# Side-chain replacements in a minibinder against a hydrogenase maturation protease

The target is a hydrogenase maturation protease from Rhodospirillaceae, possibly a single domain of it, and the binder is an 87-residue helical protein. Every structure and outcome here reflects how a computational model sees the interface, and none comes from an experiment.

Target sequence: MRREEASPLLVIGVGNAWRHDDGAGPAVAERLAERVATLILPGEGTELLEAWREADRVIVVDAMQSGAPVGTVRRFDALEAPLPARSFPHLSHSFGLPEAVEMARLLGGLPRELTVFGIEAGDLSFGRGLGPDVADAVGRLAGEIMER

Starting binder: KERKIREYKKKNRKLEKKLDKVVARDLKTPEQVEKSAMEIRAIAQKIIALAQKYKKDVDLNPKELREFLRMLKIALQKIKNWPKENN

The predicted pose of the binder on its target:
Amino acid sequence: MRREEASPLLVIGVGNAWRHDDGAGPAVAERLAERVATLILPGEGTELLEAWREADRVIVVDAMQSGAPVGTVRRFDALEAPLPARSFPHLSHSFGLPEAVEMARLLGGLPRELTVFGIEAGDLSFGRGLGPDVADAVGRLAGEIMER
Amino acid sequence: KERKIREYKKKNRKLEKKLDKVVARDLKTPEQVEKSAMEIRAIAQKIIALAQKYKKDVDLNPKELREFLRMLKIALQKIKNWPKENN
Repeated sequence: MRREEASPLLVIGVGNAWRHDDGAGPAVAERLAERVATLILPGEGTELLEAWREADRVIVVDAMQSGAPVGTVRRFDALEAPLPARSFPHLSHSFGLPEAVEMARLLGGLPRELTVFGIEAGDLSFGRGLGPDVADAVGRLAGEIMER
Repeated sequence: KERKIREYKKKNRKLEKKLDKVVARDLKTPEQVEKSAMEIRAIAQKIIALAQKYKKDVDLNPKELREFLRMLKIALQKIKNWPKENN
């Protein structure tokens, strides 16, 4: 199974670049676009399900709000446990990343590897540009992913 | 047990009916759109939780969950397109 049309690493940046720190995921994906397969998605769960349906190894990068210091990066193995849904707020979405992961688990459609990185957001108001702590986290995480 | 299958199907049907009502709702204001998005999320979370709760007792039918996803996609597309259709 793994030897047919083997999928390389797919990095999905989730978020909205017009909401300041919610652009963190897209920014990571943009930094990696010359080196790995990438997608940028707004985070709507049916689109996520479609995007990783045929993918083998997937990294998702999304903004989170958990009370940690802004720019904190957390890693989740989505195959092992549900994401902490309260930490991945859905400002404009009703069916998002945590729900998509659980639906894929129920349907047997999870990738062989599904890693989620959350970057703690500080400012999610309308506007472009990442705060300095988030921008630093984006750079560090993109470098870490590139070394994989 | 057979009783758990009936419980699951009954509860799942109620949630699907709730989603049908949200999909059919005529949205006229930004506040109504936001409320509908929140209701869709709550319904989706409940359907997932219900399926997870009964997974070991019920042979979950993938067609039912896929139909739910189809309804979700329709509902979410309506919300996504609302500003363009009311501009």

The starting design rests on its second and third helices. On helix 2, Arg41 and Gln45 form a salt bridge and a hydrogen bond with target Glu99, and Gln52 hydrogen-bonds to target Glu102. Binder Ala44, Ile48 and Ala51 cover the target's Phe95, Met103 and Leu106. Helix 3 lays leucines and Phe68 across a surface that includes target Thr46, Leu49, Met103 and Leu107, while its Lys73 and Lys80 pair with target Glu50 and Glu47.

## The periphery of the interface

The first design changes binder Tyr54 to Leu and Pro83 to Ala, and predicted affinity increases. Neither position holds a steady target contact before or after, but binder Leu60 now reaches target Leu106, and Lys80 gains a salt bridge to target Glu44. Alanine suits a helix better than proline, so a steadier helix 3 is one possible explanation. Both replacements are kept, and this design becomes the current lead.

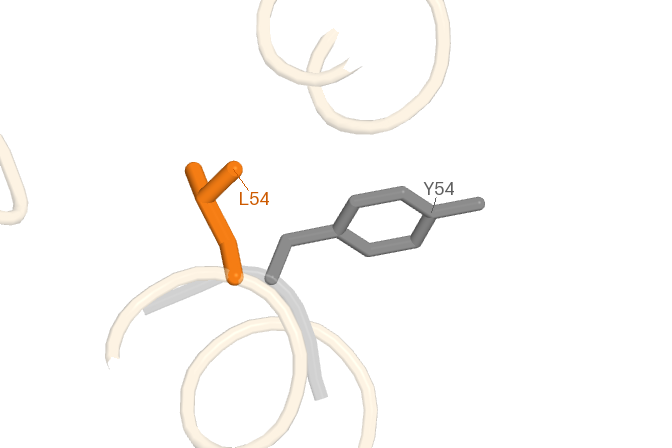
Tyr54 to Leu, with the old side chain gray and the new one orange; target residues, blue in the close-ups, are too distant to appear here. In every panel, a dashed line is a polar contact in that particular model; a bond that most other predictions lack is treated as absent in the text.

## Helix 2 against Phe95 and the neighboring target helix

Changing binder Gln45 to Met and Ile48 to Leu is computed to be strongly unfavorable. Methionine gives up the hydrogen bond to target Glu99. Leucine retains target Glu99 and Met103 but misses Glu102 and Leu106, which isoleucine also covers, and the binder moves. Either loss could be responsible.

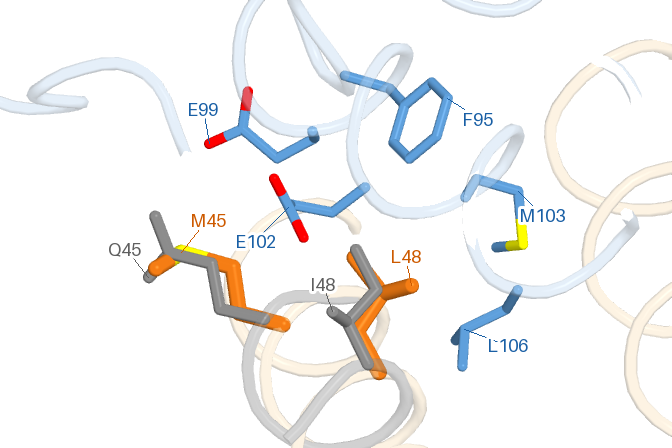
Ile48 to Leu and Gln45 to Met near target Glu99, Glu102, Met103 and Leu106.

With binder Ile48 to Thr and Gln52 to Leu, predicted affinity decreases sharply. The model cannot place this binder reliably, so its contacts are unknown. Threonine offers less nonpolar surface than isoleucine, and leucine cannot reproduce the glutamine's hydrogen bond to target Glu102.

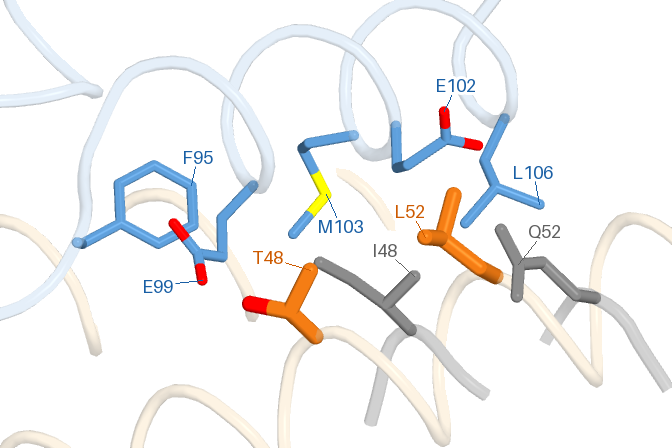
Ile48 to Thr and Gln52 to Leu, overlaid on the earlier pose beside target Glu99, Glu102, Met103 and Leu106.

The design with binder Ala44 to Ile and Leu60 to Ile is expected to be a much weaker binder. Ile44 still meets target Phe95, but loop residue 60 leaves target Leu106, and binder Phe68 and Leu72 lose packing. The branched side chain at 44 may crowd its helix 3 neighbors away from the surface.

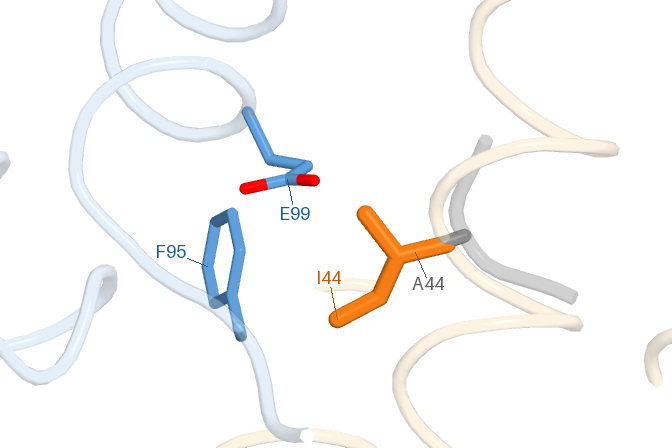
Ala44 to Ile beside target Phe95 and Glu99.

Binder Ile48 to Val, together with Lys73 to Asn, is expected to hurt considerably. Valine is only one carbon smaller, yet it holds on to target Leu106 alone, losing Glu99, Glu102 and Met103. Asparagine also forfeits the salt bridge to target Glu50.

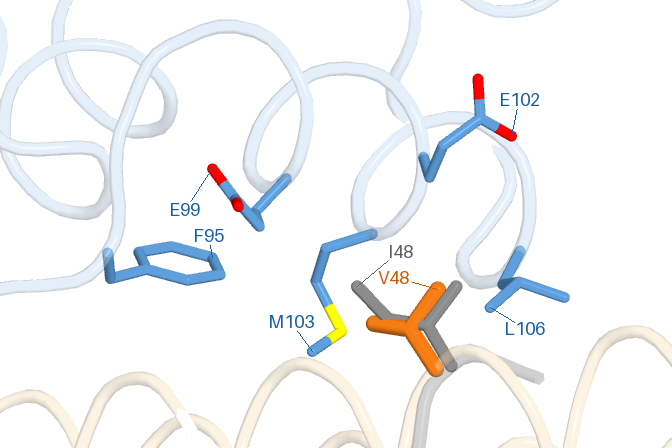
Ile48 to Val among target Phe95, Glu99, Glu102, Met103 and Leu106.

Predicted affinity decreases steeply for binder Ala44 to Tyr with Gln52 to Asn. The tyrosine extends beyond target Phe95 to Glu99 and Met103, but the binder repositions, and the shorter Asn52 no longer hydrogen-bonds to target Glu102. The ring may take up more room than the site comfortably allows.

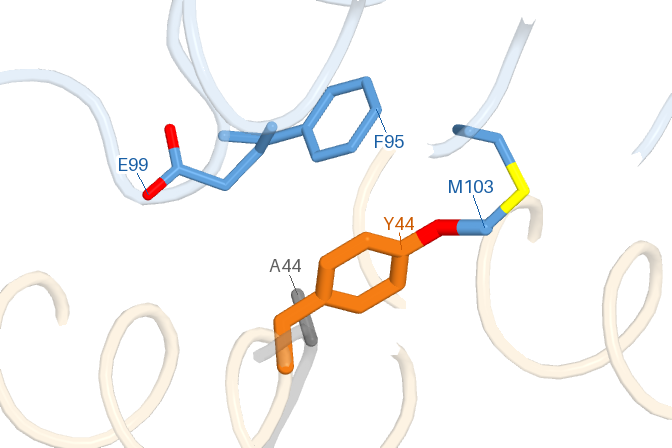
Ala44 to Tyr against target Phe95, Glu99 and Met103.

Binder Ala44 to Asn and Lys80 to Ser are computed to be highly unfavorable together. In an altered pose, the asparagine only grazes target Phe95 and its neighbors. Ser80 touches target Thr46 but lacks the charge that paired with Glu44 and Glu47. The current lead stays unchanged.

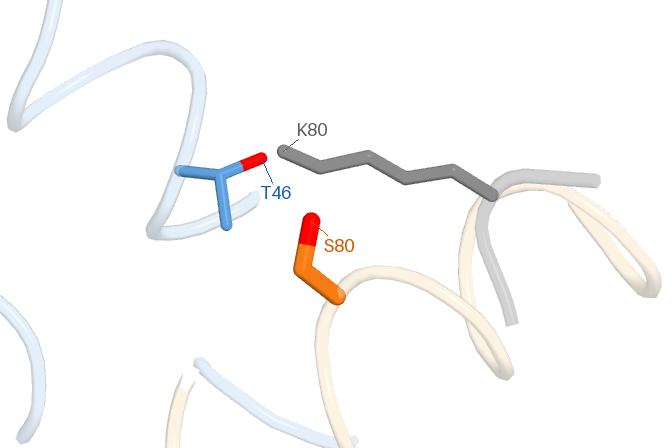
Lys80 to Ser near target Thr46, with the old binder superposed on the new pose.

## Helix 3 between Thr46 and Leu107

Changing binder Leu69 to Tyr and Leu76 to Phe is expected to give a far weaker binder. Tyr69 keeps target Leu49 and adds hydrogen bonds to Glu50 and the Thr46 backbone. Phe76 extends from target Glu44 to Ser94 and Phe95, while binder Leu72 loses target Thr46. These largely richer contacts do not explain the result.

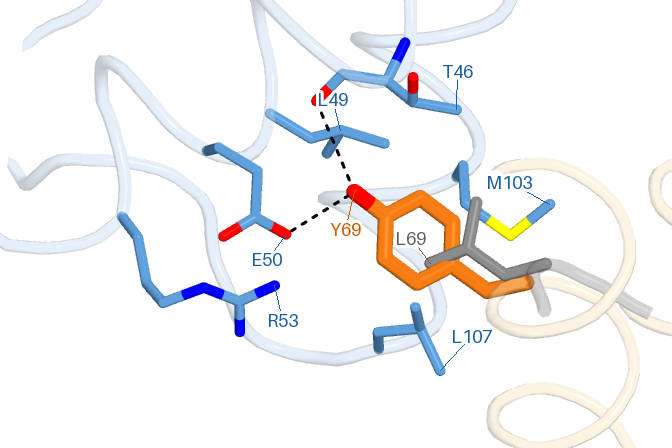
Leu69 to Tyr near target Thr46, Leu49, Glu50 and Leu107.

Binder Leu60 to Lys with Leu72 to Tyr is expected to hurt badly. The lysine abandons target Leu106. Whereas Leu72 rests on target Thr46 and Phe95, the tyrosine merely brushes Met103 in a displaced pose, suggesting that a rigid, polar-tipped ring fits poorly here.

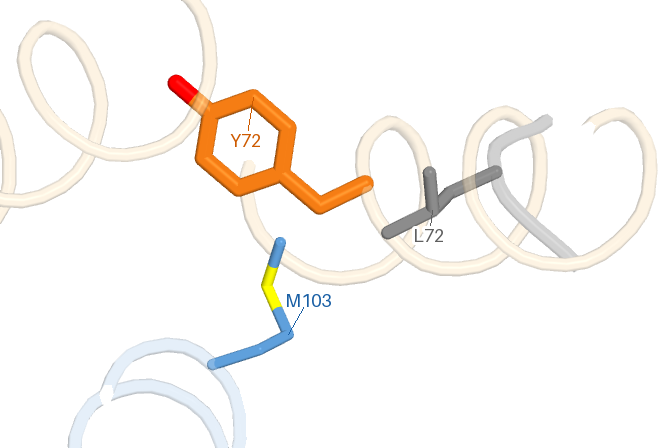
Leu72 to Tyr near target Met103, with the old binder superposed on the new pose.

For binder Lys73 to Tyr and Leu76 to Tyr, predicted affinity is essentially unchanged. The binder shifts, and Tyr76 settles among target Thr46, Leu49, Met103 and Leu107, hydrogen-bonding to Glu50 and the Thr46 backbone. This may offset the salt bridge lost at binder position 73. The pair is not retained.

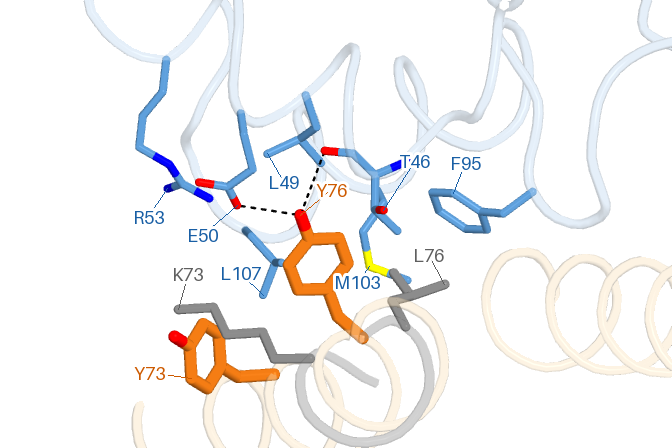
Leu76 to Tyr and Lys73 to Tyr near target Thr46, Leu49, Glu50 and Leu107, with the old binder superposed on the new pose.

Binder Phe68 to Leu with Lys73 to Tyr is computed to be roughly neutral. Residue 68 loses target Met103, but binder Leu72 takes over that contact as the pose changes. Tyr73 trades the salt bridge for packing against target Leu107. Helix 3 seems able to cover this surface in more than one way, and the current lead stands.

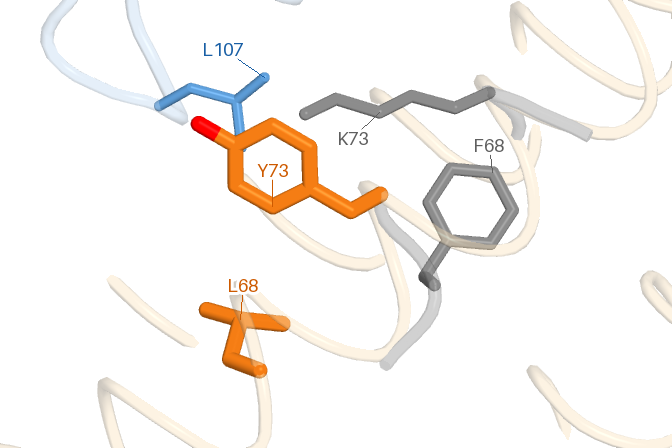
Lys73 to Tyr and Phe68 to Leu near target Leu107, with the old binder superposed on the new pose.

## Polar and nonpolar contacts on both helices

Binder Arg41 to Val and Lys73 to Phe are expected to make a much weaker binder, and no dependable pose emerges. The replacements remove the charges that pair with target Glu99 and Glu50. Because other designs tolerate losing Lys73, the arginine is the likelier cause.

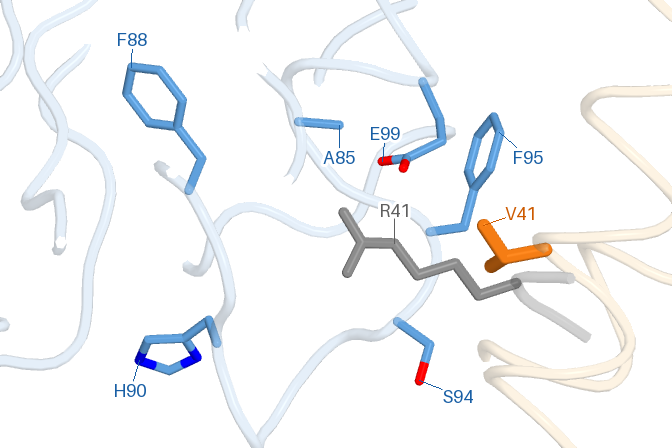
Arg41 to Val near target His90, Ser94, Phe95 and Glu99.

Predicted affinity decreases greatly with binder Gln52 to Leu and Lys80 to Asn. The binding arrangement is again uncertain. Leucine cannot hydrogen-bond to target Glu102, and asparagine cannot form salt bridges with target Glu44 and Glu47, so the design probably lacks polar anchors on both helices.

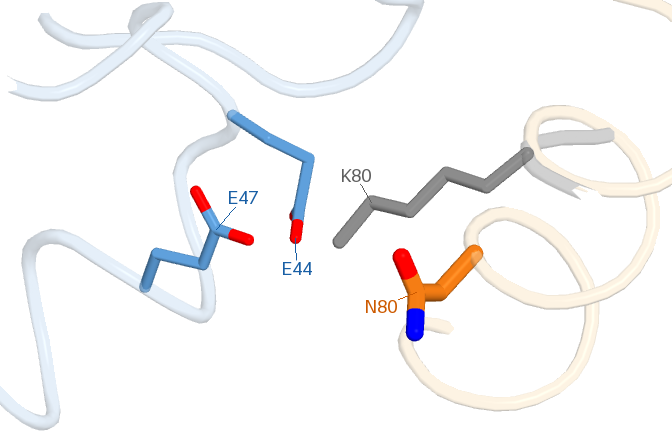
Lys80 to Asn, overlaid on the earlier pose beside target Glu44 and Glu47.

Changing binder Arg41 to Phe and Arg66 to Phe is computed to be very unfavorable, and leaves the pose unresolved. Arg66 has only marginal contact with target Leu107, whereas Arg41 lies against Ser94 and pairs with Glu99. An aromatic ring could supply bulk there, but not the positive charge.

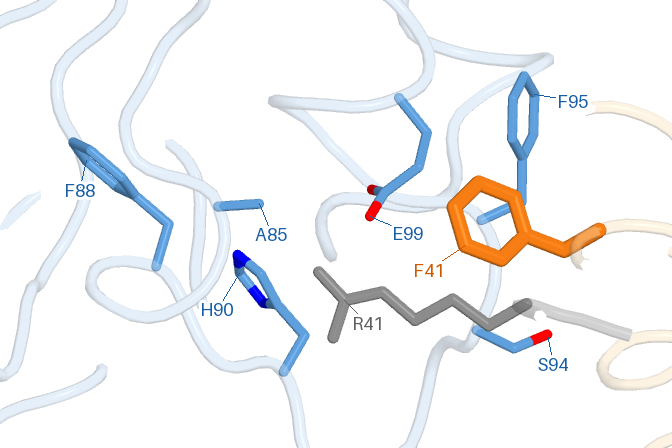
Arg41 to Phe near target Phe88, His90, Ser94 and Glu99.

Binder Leu72 to Met with Lys73 to Asn is expected neither to help nor to hurt, and is not kept. The binder shifts so that flexible Met72 lies on target Met103 instead of Thr46 and Phe95, while Asn73 skims Leu107. Tolerance of Asn73 here suggests that Val48 was the main problem in their earlier pairing.

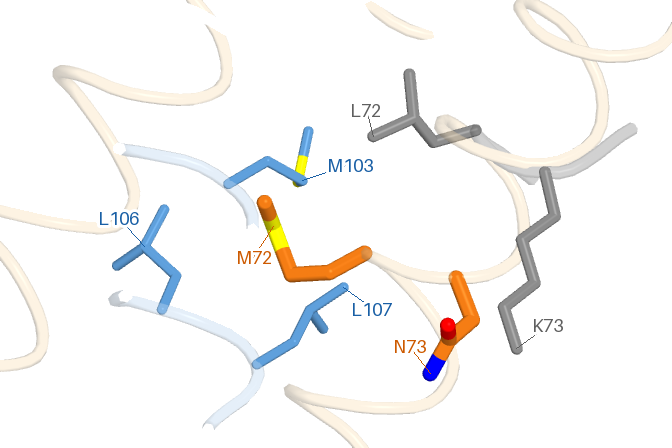
Leu72 to Met and Lys73 to Asn near target Met103, Leu106 and Leu107, with the old binder superposed on the new pose.

The design with binder Lys55 to Ile and Leu69 to Gln is expected to be a stronger binder. Isoleucine turns a glancing contact with target Leu106 into nonpolar packing. Gln69 leaves target Leu49 and hydrogen-bonds to the backbone of Leu106 and Leu107, where a helix end plausibly exposes carbonyls to its amide.

In the shifted pose, binder Leu72 covers target Met103, Leu106 and Leu107, while binder Leu60 and Leu65 lose contacts. Similar shifts occur in less favorable designs, so the new side chains probably matter, though their contributions cannot be separated. This design becomes the current lead.

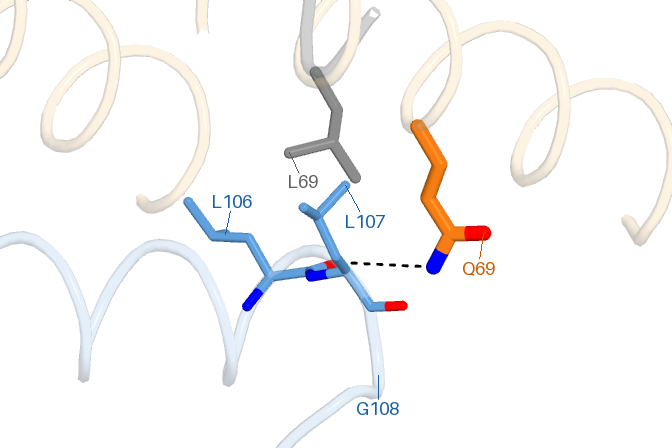
Leu69 to Gln beside target Leu106, Leu107 and Gly108, with the old binder superposed on the new pose.

## Helix 2 along the His90–Phe95 loop

Binder Met38 to Phe with Ile48 to Phe is expected to hurt severely, and the model finds no convincing placement. In the current lead, Met38 rests on target His93 and Ile48 fits among Glu99, Glu102, Met103 and Leu106. A phenyl ring may be too large for the latter site.

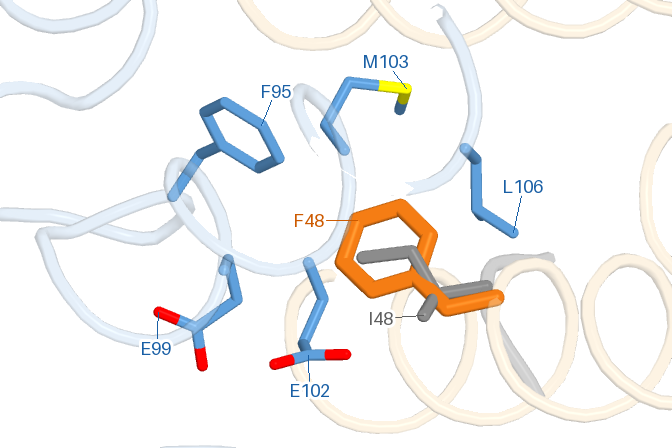
Ile48 to Phe among target Phe95, Glu99, Glu102, Met103 and Leu106.

With binder Ala37 to Ser and Arg41 to Gln, predicted affinity decreases. Serine adds a hydrogen bond to the target Ser94 backbone, and glutamine forms one with target His90. These apparently do not compensate for the lost salt bridge to target Glu99.

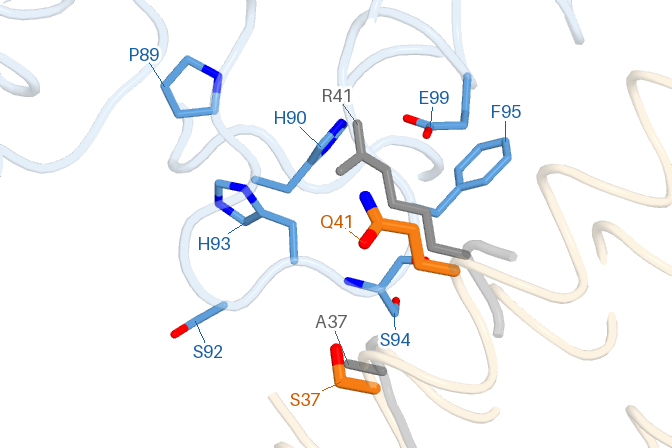
Arg41 to Gln and Ala37 to Ser near target His90, Ser94 and Glu99.

Changing binder Glu34 to Gly and Ala37 to Gly is computed to be about neutral. The hydrogen bond to target His93 disappears and contact with Ser94 fades, implying that these outer contacts contribute little. The current lead is retained.

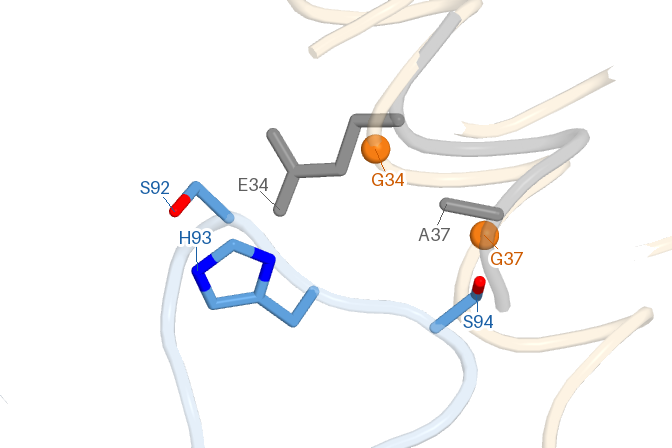
Ala37 to Gly and Glu34 to Gly beside target Ser92, His93 and Ser94.

## The overall interface

The best design carries Tyr54 to Leu, Lys55 to Ile, Leu69 to Gln and Pro83 to Ala. It is expected to be a much stronger binder than the starting design, and its interface is modelled with confidence.

Final binder: KERKIREYKKKNRKLEKKLDKVVARDLKTPEQVEKSAMEIRAIAQKIIALAQKLIKDVDLNPKELREFQRMLKIALQKIKNWAKENN

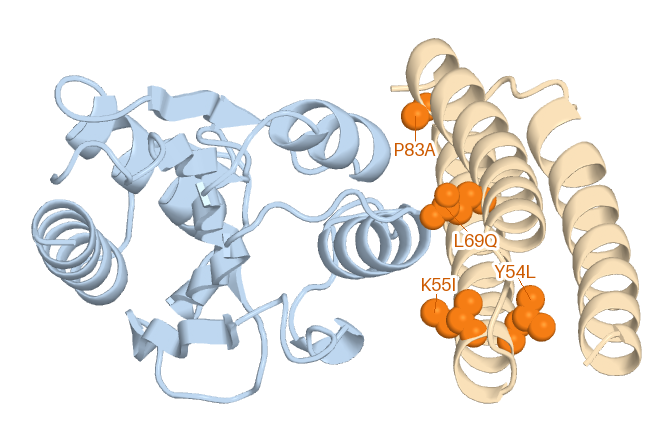
The final complex, with the target pale blue, the binder pale orange and the replaced side chains as orange spheres.

Because replacements come in pairs, preferences at single positions remain inferences. On helix 2, the predictions favor a small Ala44 against target Phe95 and a closely fitting Ile48 over Met103 and Leu106. Around them, Arg41 and Gln45 engage target Glu99, and Gln52 engages Glu102. Nonpolar Ile55 extends the coverage of target Leu106.

On helix 3, they favor the Gln69 amide at the backbone of target Leu106 and Leu107, and an aliphatic side chain at 72. Binder Leu76 and Ile79 cover target Phe95, and Lys80 supplies a positive charge, paired in the final pose with target Glu50. Binder positions 34, 37, 68 and 73 appear more forgiving.

The predictions argue against enlarging Ala44, reshaping Ile48, placing tyrosine at 72, or removing the charges and hydrogen bonds at binder positions 41, 45, 52 and 80. Aromatic rings that add contacts bring no predicted gain in these designs, which suggests that this target rewards close fit and well-placed polar groups more than bulk.